Biochemist: An isoleucine on a glycine-rich loop stands out at this site on anaerobic ribonucleoside-triphosphate reductase-activating protein from Bacillales.

The target sequence is: MRVVNIVHDSIVDGPGLRTVFFFSGCAHRCKGCHNPESWNPEYGDEWDVESLYREAVGNELCDVTFSGGDPFYQGTGIMNLAKMLKKAGKRIWCYTGYTFEEIQKRPLFKSTLEYIDVLVDGRFREAERDLTLKFKGSRNQRLIDVQKSMNESTVILWDEH

The starting minibinder is: SLKEIQNRLYDVYYYFMRIIYEMKEMGYVKEGERFEKALDDAVRAALKIIIILEKIERARRSQ

Structure prediction before any mutation:
């Protein structure tokens, strides 16, 4: 898996403290992207799934966030990592440029969703940027409670209460 | 509850981020960055305590 950066103890990439994996590879090429280098799938360093797992579980206070380019670009690797982290009791947030609806149309992507607790979906849009938003950059993005949404077959937004 | 305290902590964090943003817009960019770092450090420390207390409560409920 191609990783640009790993940040421990993040307070802004989901609730609590998070180990954040910033993956490379993105097909969205969003206008105003702050990390256009992350569009290159060969950017960053190569990590095996087990090594990423050890990085996350070694920090007992942190849950996990997938971010960077697009974590779904990592294919089977991100699904395997998410599965291992869920088995270890980690709560997983995932930032993606795909929508929840687009992801459900692709069998591998849908299988990965089974291990995600909250999906922050939608491309960042500079025109809809809002600095007051918790855990997202623009108003078009959604914080989706994945398990509730799949169980009820409709989009249910995550509520911190 | 500890969840409610954590939610209040995030409300405080984002309230101060608005102040920091305003300072930067006034041209106090370096001062805003120093304030932001101090805020981050304080909130992170508070979150660590809350998370540890949550783990203790979960362990007691499992007994």
């Amino acid at each position: 898996m191609r990783v640009v950066n790993i940040v421990h103890d993040s307070i802004v990439d989901g609730p609590g403290l998070r180990t954040v994996f910033f993956f490379s590879g993105c097909a969205h090429r969003c206008k105003g992207c702050h990390n256009p280098e992350s569009w290159n799938p060969e950017y960053g360093d190569e990590w095996d799934v087990e090594s990423l797992y050890r990085e996350a579980v070694g920090n007992e206070l942190c849950d996990v966030t997938f971010s960077g380019g697009d974590p779904f670009y990592q294919g089977t690797g991100i699904m395997n990592l998410a599965k291992m982290l869920k088995k270890a009791g980690k709560r997983i947030w995932c930032y993606t440029g795909y929508t929840f609806e687009e992801i459900q149309k692709r069998p591998l992507f849908k299988s990965t969703l089974e291990y995600i607790d909250v999906l922050v979906d939608g491309r960042f849009r500079e025109a809809e940027r809002d600095l007051t938003l918790k855990f997202k950059g623009s108003r078009n993005q959604r914080l989706i409670d994945v398990q509730k949404s799949m169980n009820e077959s409709t989009v249910i937004l995550w509520d911190e209460h | 509850s500890l969840k409610e305290i954590q939610n209040r902590l995030y409300d405080v964090y984002y309230y101060f981020m608005r102040i920091i943003y305003e300072m930067k817009e006034m041209g106090y960019v370096k001062e805003g960055e120093r304030f932001e770092k101090a805020l981050d450090d304080a909130v992170r420390a508070a979150l660590k305590i809350i998370i540890i207390l949550e783990k203790i409560e979960r362990a007691r409920r499992s007994q």

How do they meet?

Structural biologist: All the structures and binding effects here come from computation rather than measurement. That isoleucine, target I11, touches both binder helices. Helix 1 follows the target loop from I11 to G16 and another from L131 to F135. Helix 2 runs past target D9, L17 and L61.

Biochemist: What do the binder replacements I5→L and I51→L do?

Structural biologist: I5, in helix 1, has no lasting target contact, while I51, in helix 2, rests against target G16, L17 and L61. Predicted affinity is essentially unchanged, so the starting design remains the parent sequence, on which variants are built. L5 stays clear, and L51 keeps G16 and L17 while binder I52 picks up L61. The similar hydrophobic side chains seem tolerated.

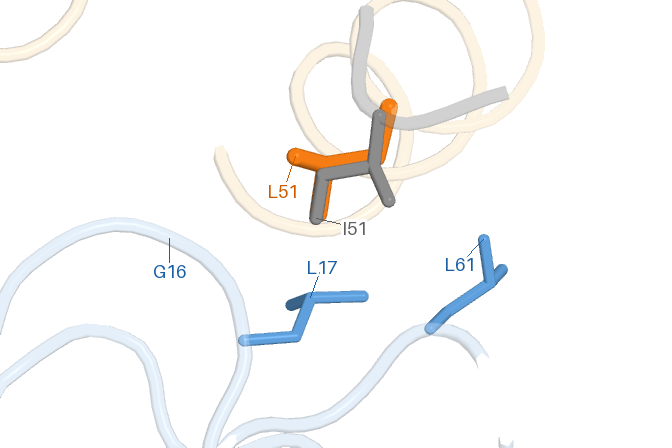
I51→L beside target G16, L17 and L61, with the old side chain gray, the new one orange and target residues blue. Here and below, any dashes link polar atoms that lie close in one sampled model; some don't hold up in repeat predictions, and the text doesn't count them.

Biochemist: And Y10→Q with K48→R?

Structural biologist: Y10, in helix 1, hydrogen-bonds to the backbone of target I11, G14 and G16 and touches P15 and F135. K48, in helix 2, forms a salt bridge with target D9 and touches L17. This variant is predicted to bind better and becomes the parent sequence. Both new residues keep those contacts, R48 adds target L61, and binder Y14 gains a hydrogen bond to target V12's backbone. The slimmer glutamine may fit the loop more easily, but either replacement could be responsible.

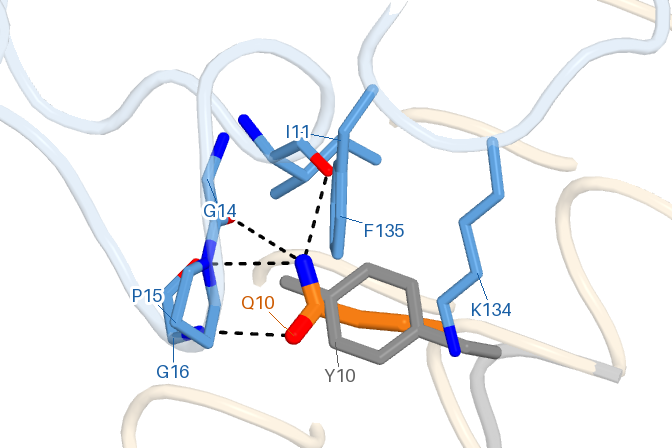
Y10→Q with target I11, G14, P15, G16 and F135.

Biochemist: What about L47→E and I52→A, both in helix 2?

Structural biologist: L47 lies against target I11 and L17, and I52 against L61. Predicted affinity is far lower, and no reliable arrangement of the complex emerges. Placing a charge against hydrophobic residues is probably costly, and alanine may lose useful packing.

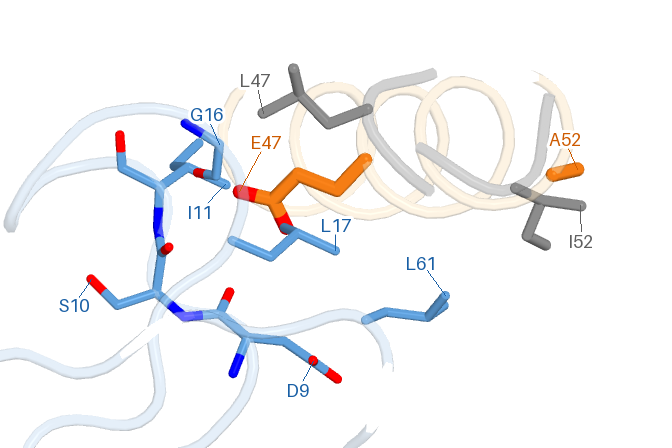
L47→E and I52→A, overlaid on the parent's pose, near target I11, L17 and L61.

Biochemist: How does N7→E fare with Q10→Y?

Structural biologist: N7, in helix 1, hydrogen-bonds to target E160's backbone, and Q10 to the glycine-rich loop. The variant is a poorer predicted binder. E7 bonds to target H161 instead, while Y10 misses the G14 bond, and binder Y14 loses its bond to target V12. A looser fit to the loop may outweigh the new contacts.

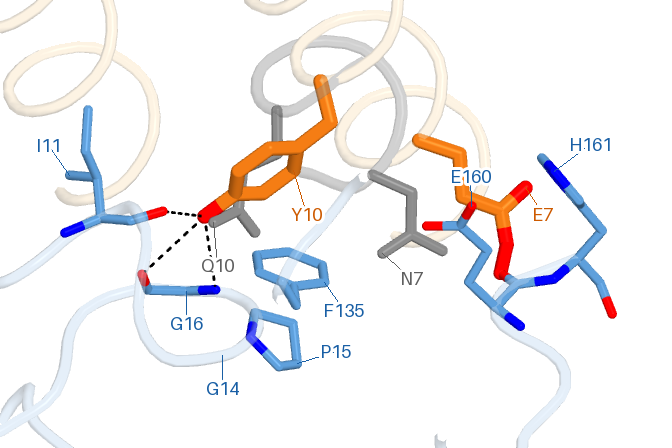
N7→E and Q10→Y with target I11, G14, G16, E160 and H161.

Biochemist: Suppose Q10→T comes with D11→N?

Structural biologist: Next to the loop-binding Q10, binder D11 forms a salt bridge with target K134, though it also sits near the like-charged E160. By the model, this variant is much less likely to bind, and its placement is uncertain. Threonine may be too short to span the loop, and asparagine lacks the charge for a salt bridge.

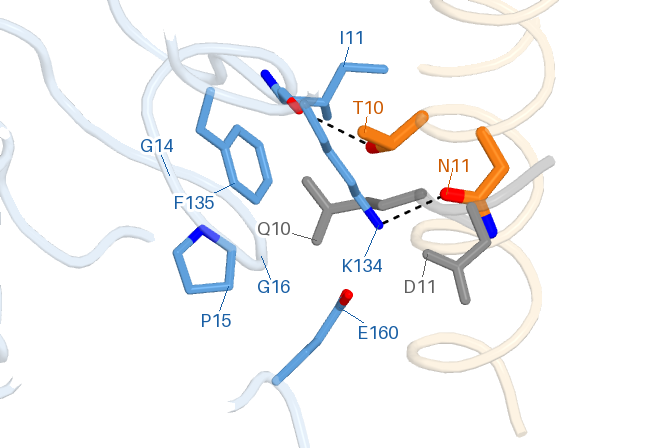
Q10→T and D11→N with target I11, G14, G16, K134 and E160.

Biochemist: And K3→R with D11→Y?

Structural biologist: K3, early in helix 1, has no persistent partner in the parent sequence, while D11 pairs with target K134. Predicted affinity is lower. Y11 only grazes K134, and binder R3 and R58 lie near target R91. Both the lost salt bridge and repulsion between arginines could contribute.

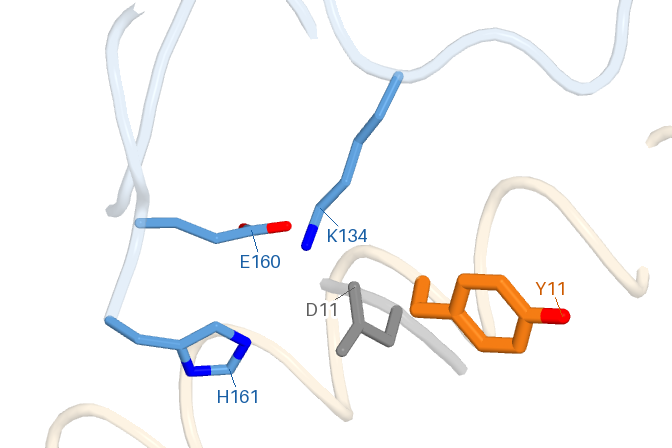
D11→Y beside target K134, E160 and H161.

Biochemist: What happens with N7→V and Q10→N?

Structural biologist: Both parent residues bond to target backbone, N7 at E160 and Q10 at I11, G14 and G16. The variant is predicted to bind worse. V7 touches target E160 and H161, and N10 touches K134 and F135, but those hydrogen bonds are gone. Valine has no polar side chain, and asparagine's amide apparently falls short of the loop.

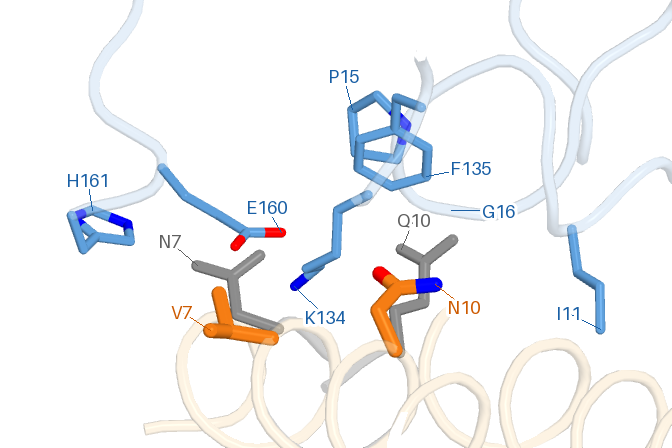
N7→V and Q10→N with target I11, G16, K134, F135 and E160.

Biochemist: How about Y21→K and L47→Y?

Structural biologist: Y21, in helix 1, leans on target L131, and L47 covers target I11 and L17. This is a far poorer predicted binder, with no dependable structure to inspect. Tyrosine may be too bulky at position 47, and lysine may cover L131 less well than a ring.

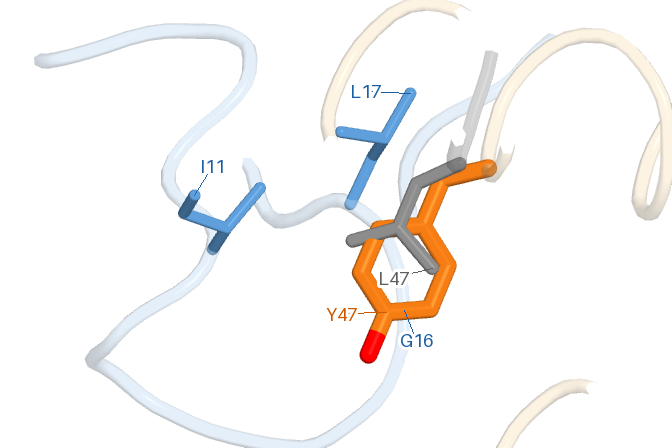
L47→Y beside target I11, G16 and L17.

Biochemist: What comes of Q6→F with R44→E?

Structural biologist: Q6, in helix 1, touches target G16. R44, in helix 2, lies along target D9 and I11 and hydrogen-bonds to D9's backbone. Predicted affinity is much lower, and the binding geometry is unresolved. Glutamate cannot donate that bond and would plausibly repel D9, while phenylalanine might crowd the loop.

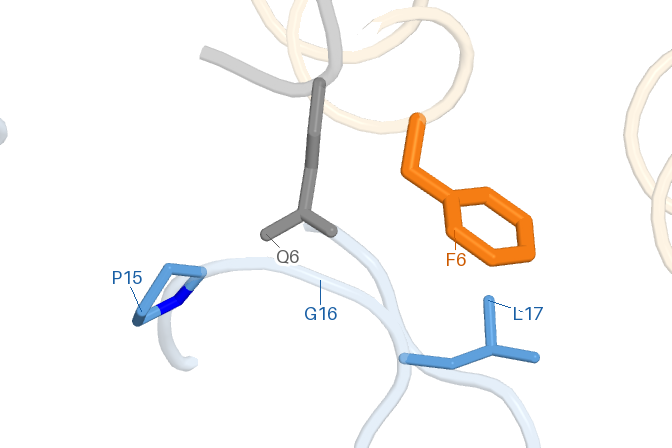
Q6→F beside target P15, G16 and L17.

Biochemist: And Q10→Y together with Y14→R?

Structural biologist: Q10 holds the glycine-rich loop. Y14, a helical turn away, bonds to the backbone of target V12 and F135 and lies along T132 through F135. The variant is predicted to bind far worse. Y10 keeps only its G16 hydrogen bond, and R14 bonds to target T132's backbone, leaving V12, L133 and F135. That suggests a ring at position 14 helps bridge the two loops.

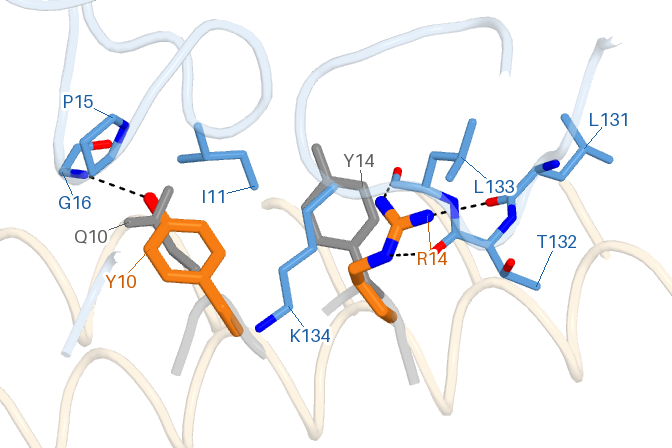
Q10→Y and Y14→R with target P15, G16, T132 and K134.

Biochemist: What about Y14→F with R48→H?

Structural biologist: Y14 spans those loops, while R48 pairs with target D9 and touches L17 and L61. The model makes this variant far less likely to bind and gives no trustworthy placement. Phenylalanine lacks the hydroxyl, and the shorter, mostly neutral histidine probably loses the salt bridge. This pair alone cannot separate the effects.

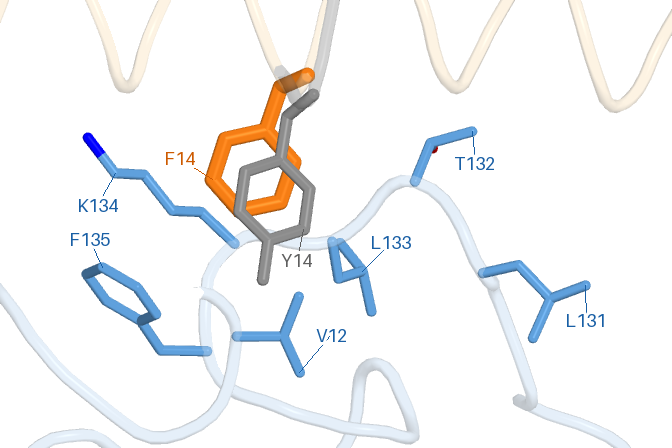
Y14→F, overlaid on the parent's pose, near target V12, L133, K134 and F135.

Biochemist: How do R18→M and L47→I fare?

Structural biologist: R18, in helix 1, rests on target T132, and L47 on I11 and L17. Predicted affinity is far lower, with no clear complex to explain why. Isoleucine branches closer to the backbone, so shape may matter as well as hydrophobicity, but losing the arginine could equally be the cause.

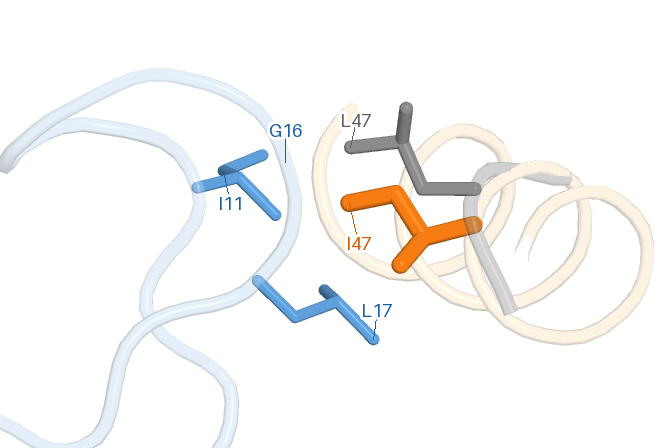
L47→I, overlaid on the parent's pose, near target I11, G16 and L17.

Biochemist: And N7→Q with I52→V?

Structural biologist: N7 bonds to target E160's backbone, and I52 touches target L61. The result is a much poorer predicted binder that cannot be placed with confidence. One side chain gains a carbon and the other loses one, and the contacts do not explain so large an effect.

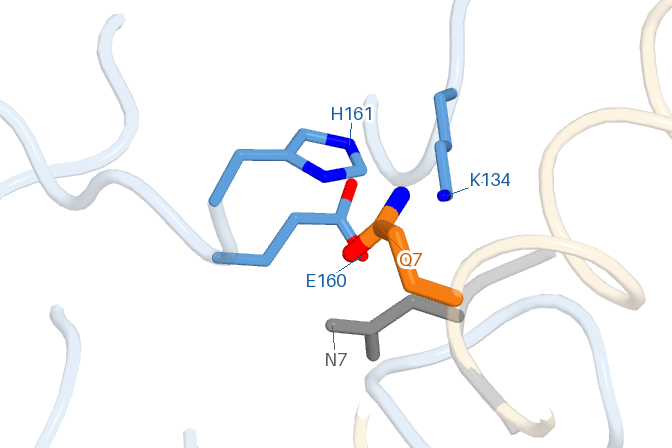
N7→Q, overlaid on the parent's pose, near target K134, E160 and H161.

Biochemist: What if Y14→F is paired with R58→K?

Structural biologist: Y14 bonds to the backbone of target V12 and F135, whereas R58, late in helix 2, has no stable contact. Predicted affinity is higher, and this becomes the parent sequence. F14 nestles against target V12, L133, K134 and F135, while K58 stays free. The ring appears sufficient without its hydroxyl, although the gain cannot be assigned to one replacement. This also casts suspicion on R48→H in the earlier pairing.

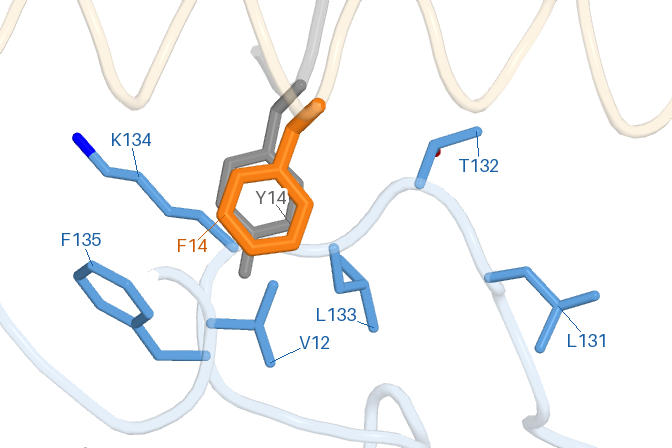
Y14→F with target V12, L133, K134 and F135.

Biochemist: What do Q10→Y and F14→Y do together?

Structural biologist: Q10 bonds to the glycine-rich loop, and F14 contacts both loops. With the tyrosines restored, the variant is predicted to bind worse. Y10 lacks the bond to target G14, and Y14 bonds to target F135's backbone but gives up V12 and L133. The larger pair may fit less comfortably side by side.

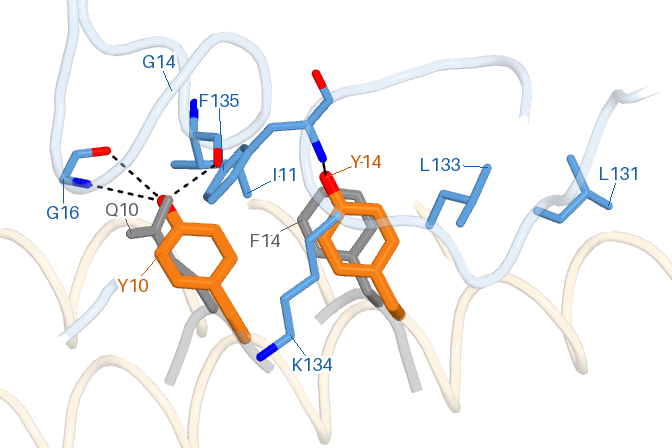
Q10→Y and F14→Y with target I11, G14, G16, L133 and F135.

Biochemist: And I51→A with K55→L, in helix 2?

Structural biologist: I51 touches target G16, L17 and L61, and K55 touches L61. This variant is a better predicted binder and is carried forward as the parent sequence. A51 keeps only L61, L55 lies against target E60 and L61, and binder R48 leaves L61. Leucine may suit that hydrophobic spot, or alanine may let the helix settle more easily.

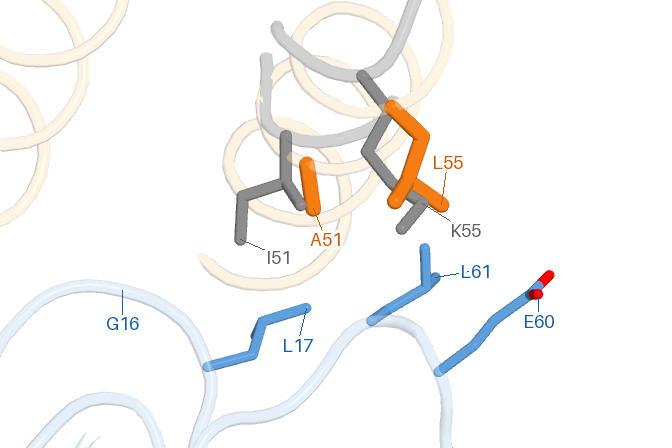
I51→A and K55→L with target G16, L17, E60 and L61.

Biochemist: How about Q10→K and A51→L?

Structural biologist: Q10 bonds to the loop backbone and touches target P15 and F135, while A51 meets L61. By the model, binding is much less likely. K10 keeps the hydrogen bonds but loses F135, and L51 gains target L17 as binder R48 loses it. Since leucine at 51 seems tolerated in the earlier variant, partly burying lysine's charge is the likelier cost, though the surrounding sequence differs.

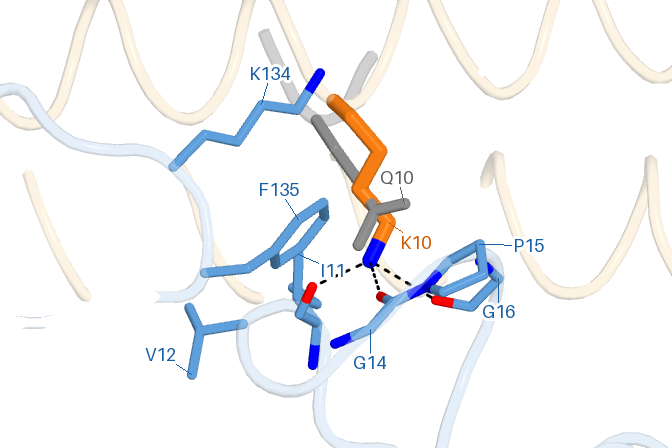
Q10→K with target I11, G14, P15, G16 and F135.

Biochemist: And A51→F with L55→R?

Structural biologist: Both parent residues touch target L61, and L55 also meets E60. Predicted affinity is far lower. F51 contacts E60 and L61, and R55 forms a salt bridge with E60, but neither R55 nor binder I52 reaches L61. An exposed charge pair probably cannot repay the disrupted hydrophobic packing.

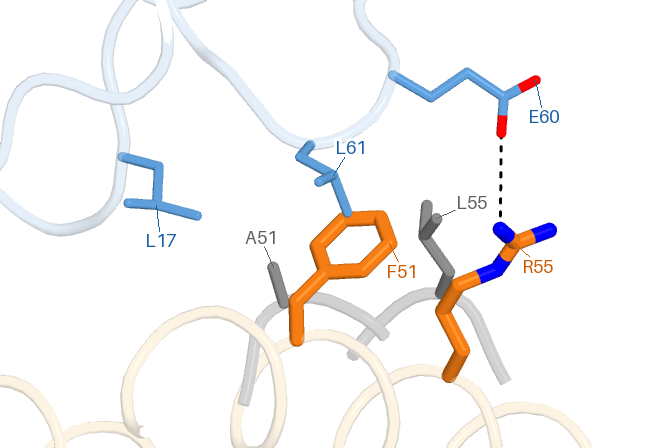
A51→F and L55→R with target L17, E60 and L61.

Biochemist: Which design comes out best overall?

Structural biologist: The one carrying Y10→Q, Y14→F, K48→R, I51→A, K55→L and R58→K. It is predicted to bind far better than the starting design, and its interface is modelled with confidence.

Its sequence is: SLKEIQNRLQDVYFYFMRIIYEMKEMGYVKEGERFEKALDDAVRAALRIIAILELIEKARRSQ

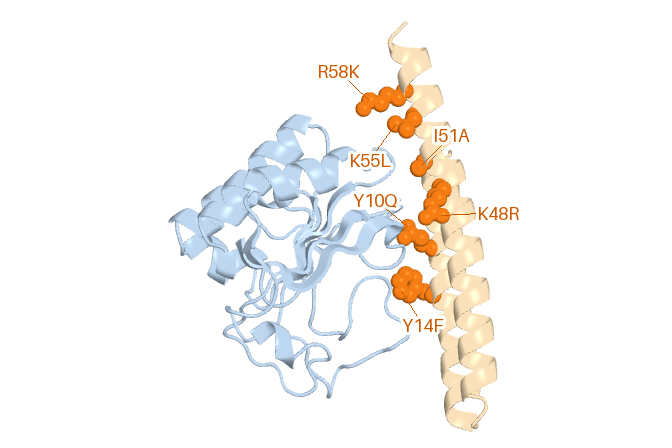
The whole final complex, with the target pale blue, the binder pale orange and side chains that differ from the start as orange spheres.

Biochemist: So what does this target want from a binder?

Structural biologist: On helix 1, the predictions favor glutamine at position 10, a neutral hydrogen-bonding side chain long enough to reach the backbone of target I11, G14 and G16. They favor an aromatic ring at 14, preferably phenylalanine, between target V12 and F135. Around these, binder N7 bonds to target E160, binder D11 pairs with target K134, and binder R18 and Y21 cover target T132 and L131.

On helix 2, they favor leucine at 47, which surrounds target I11 along with binder V43, R44 and helix 1's Y13. Arginines at 44 and 48 engage target D9, and a small residue at 51 with aliphatic ones at 52 and 55 suits target L61.

Because the replacements come in pairs, these individual preferences remain inferences. The predictions argue against shortened, bulky or charged side chains at 10, charge or altered shape at 47, removing the charged partners of target D9 and K134, and trading the packing around target L61 for a salt bridge.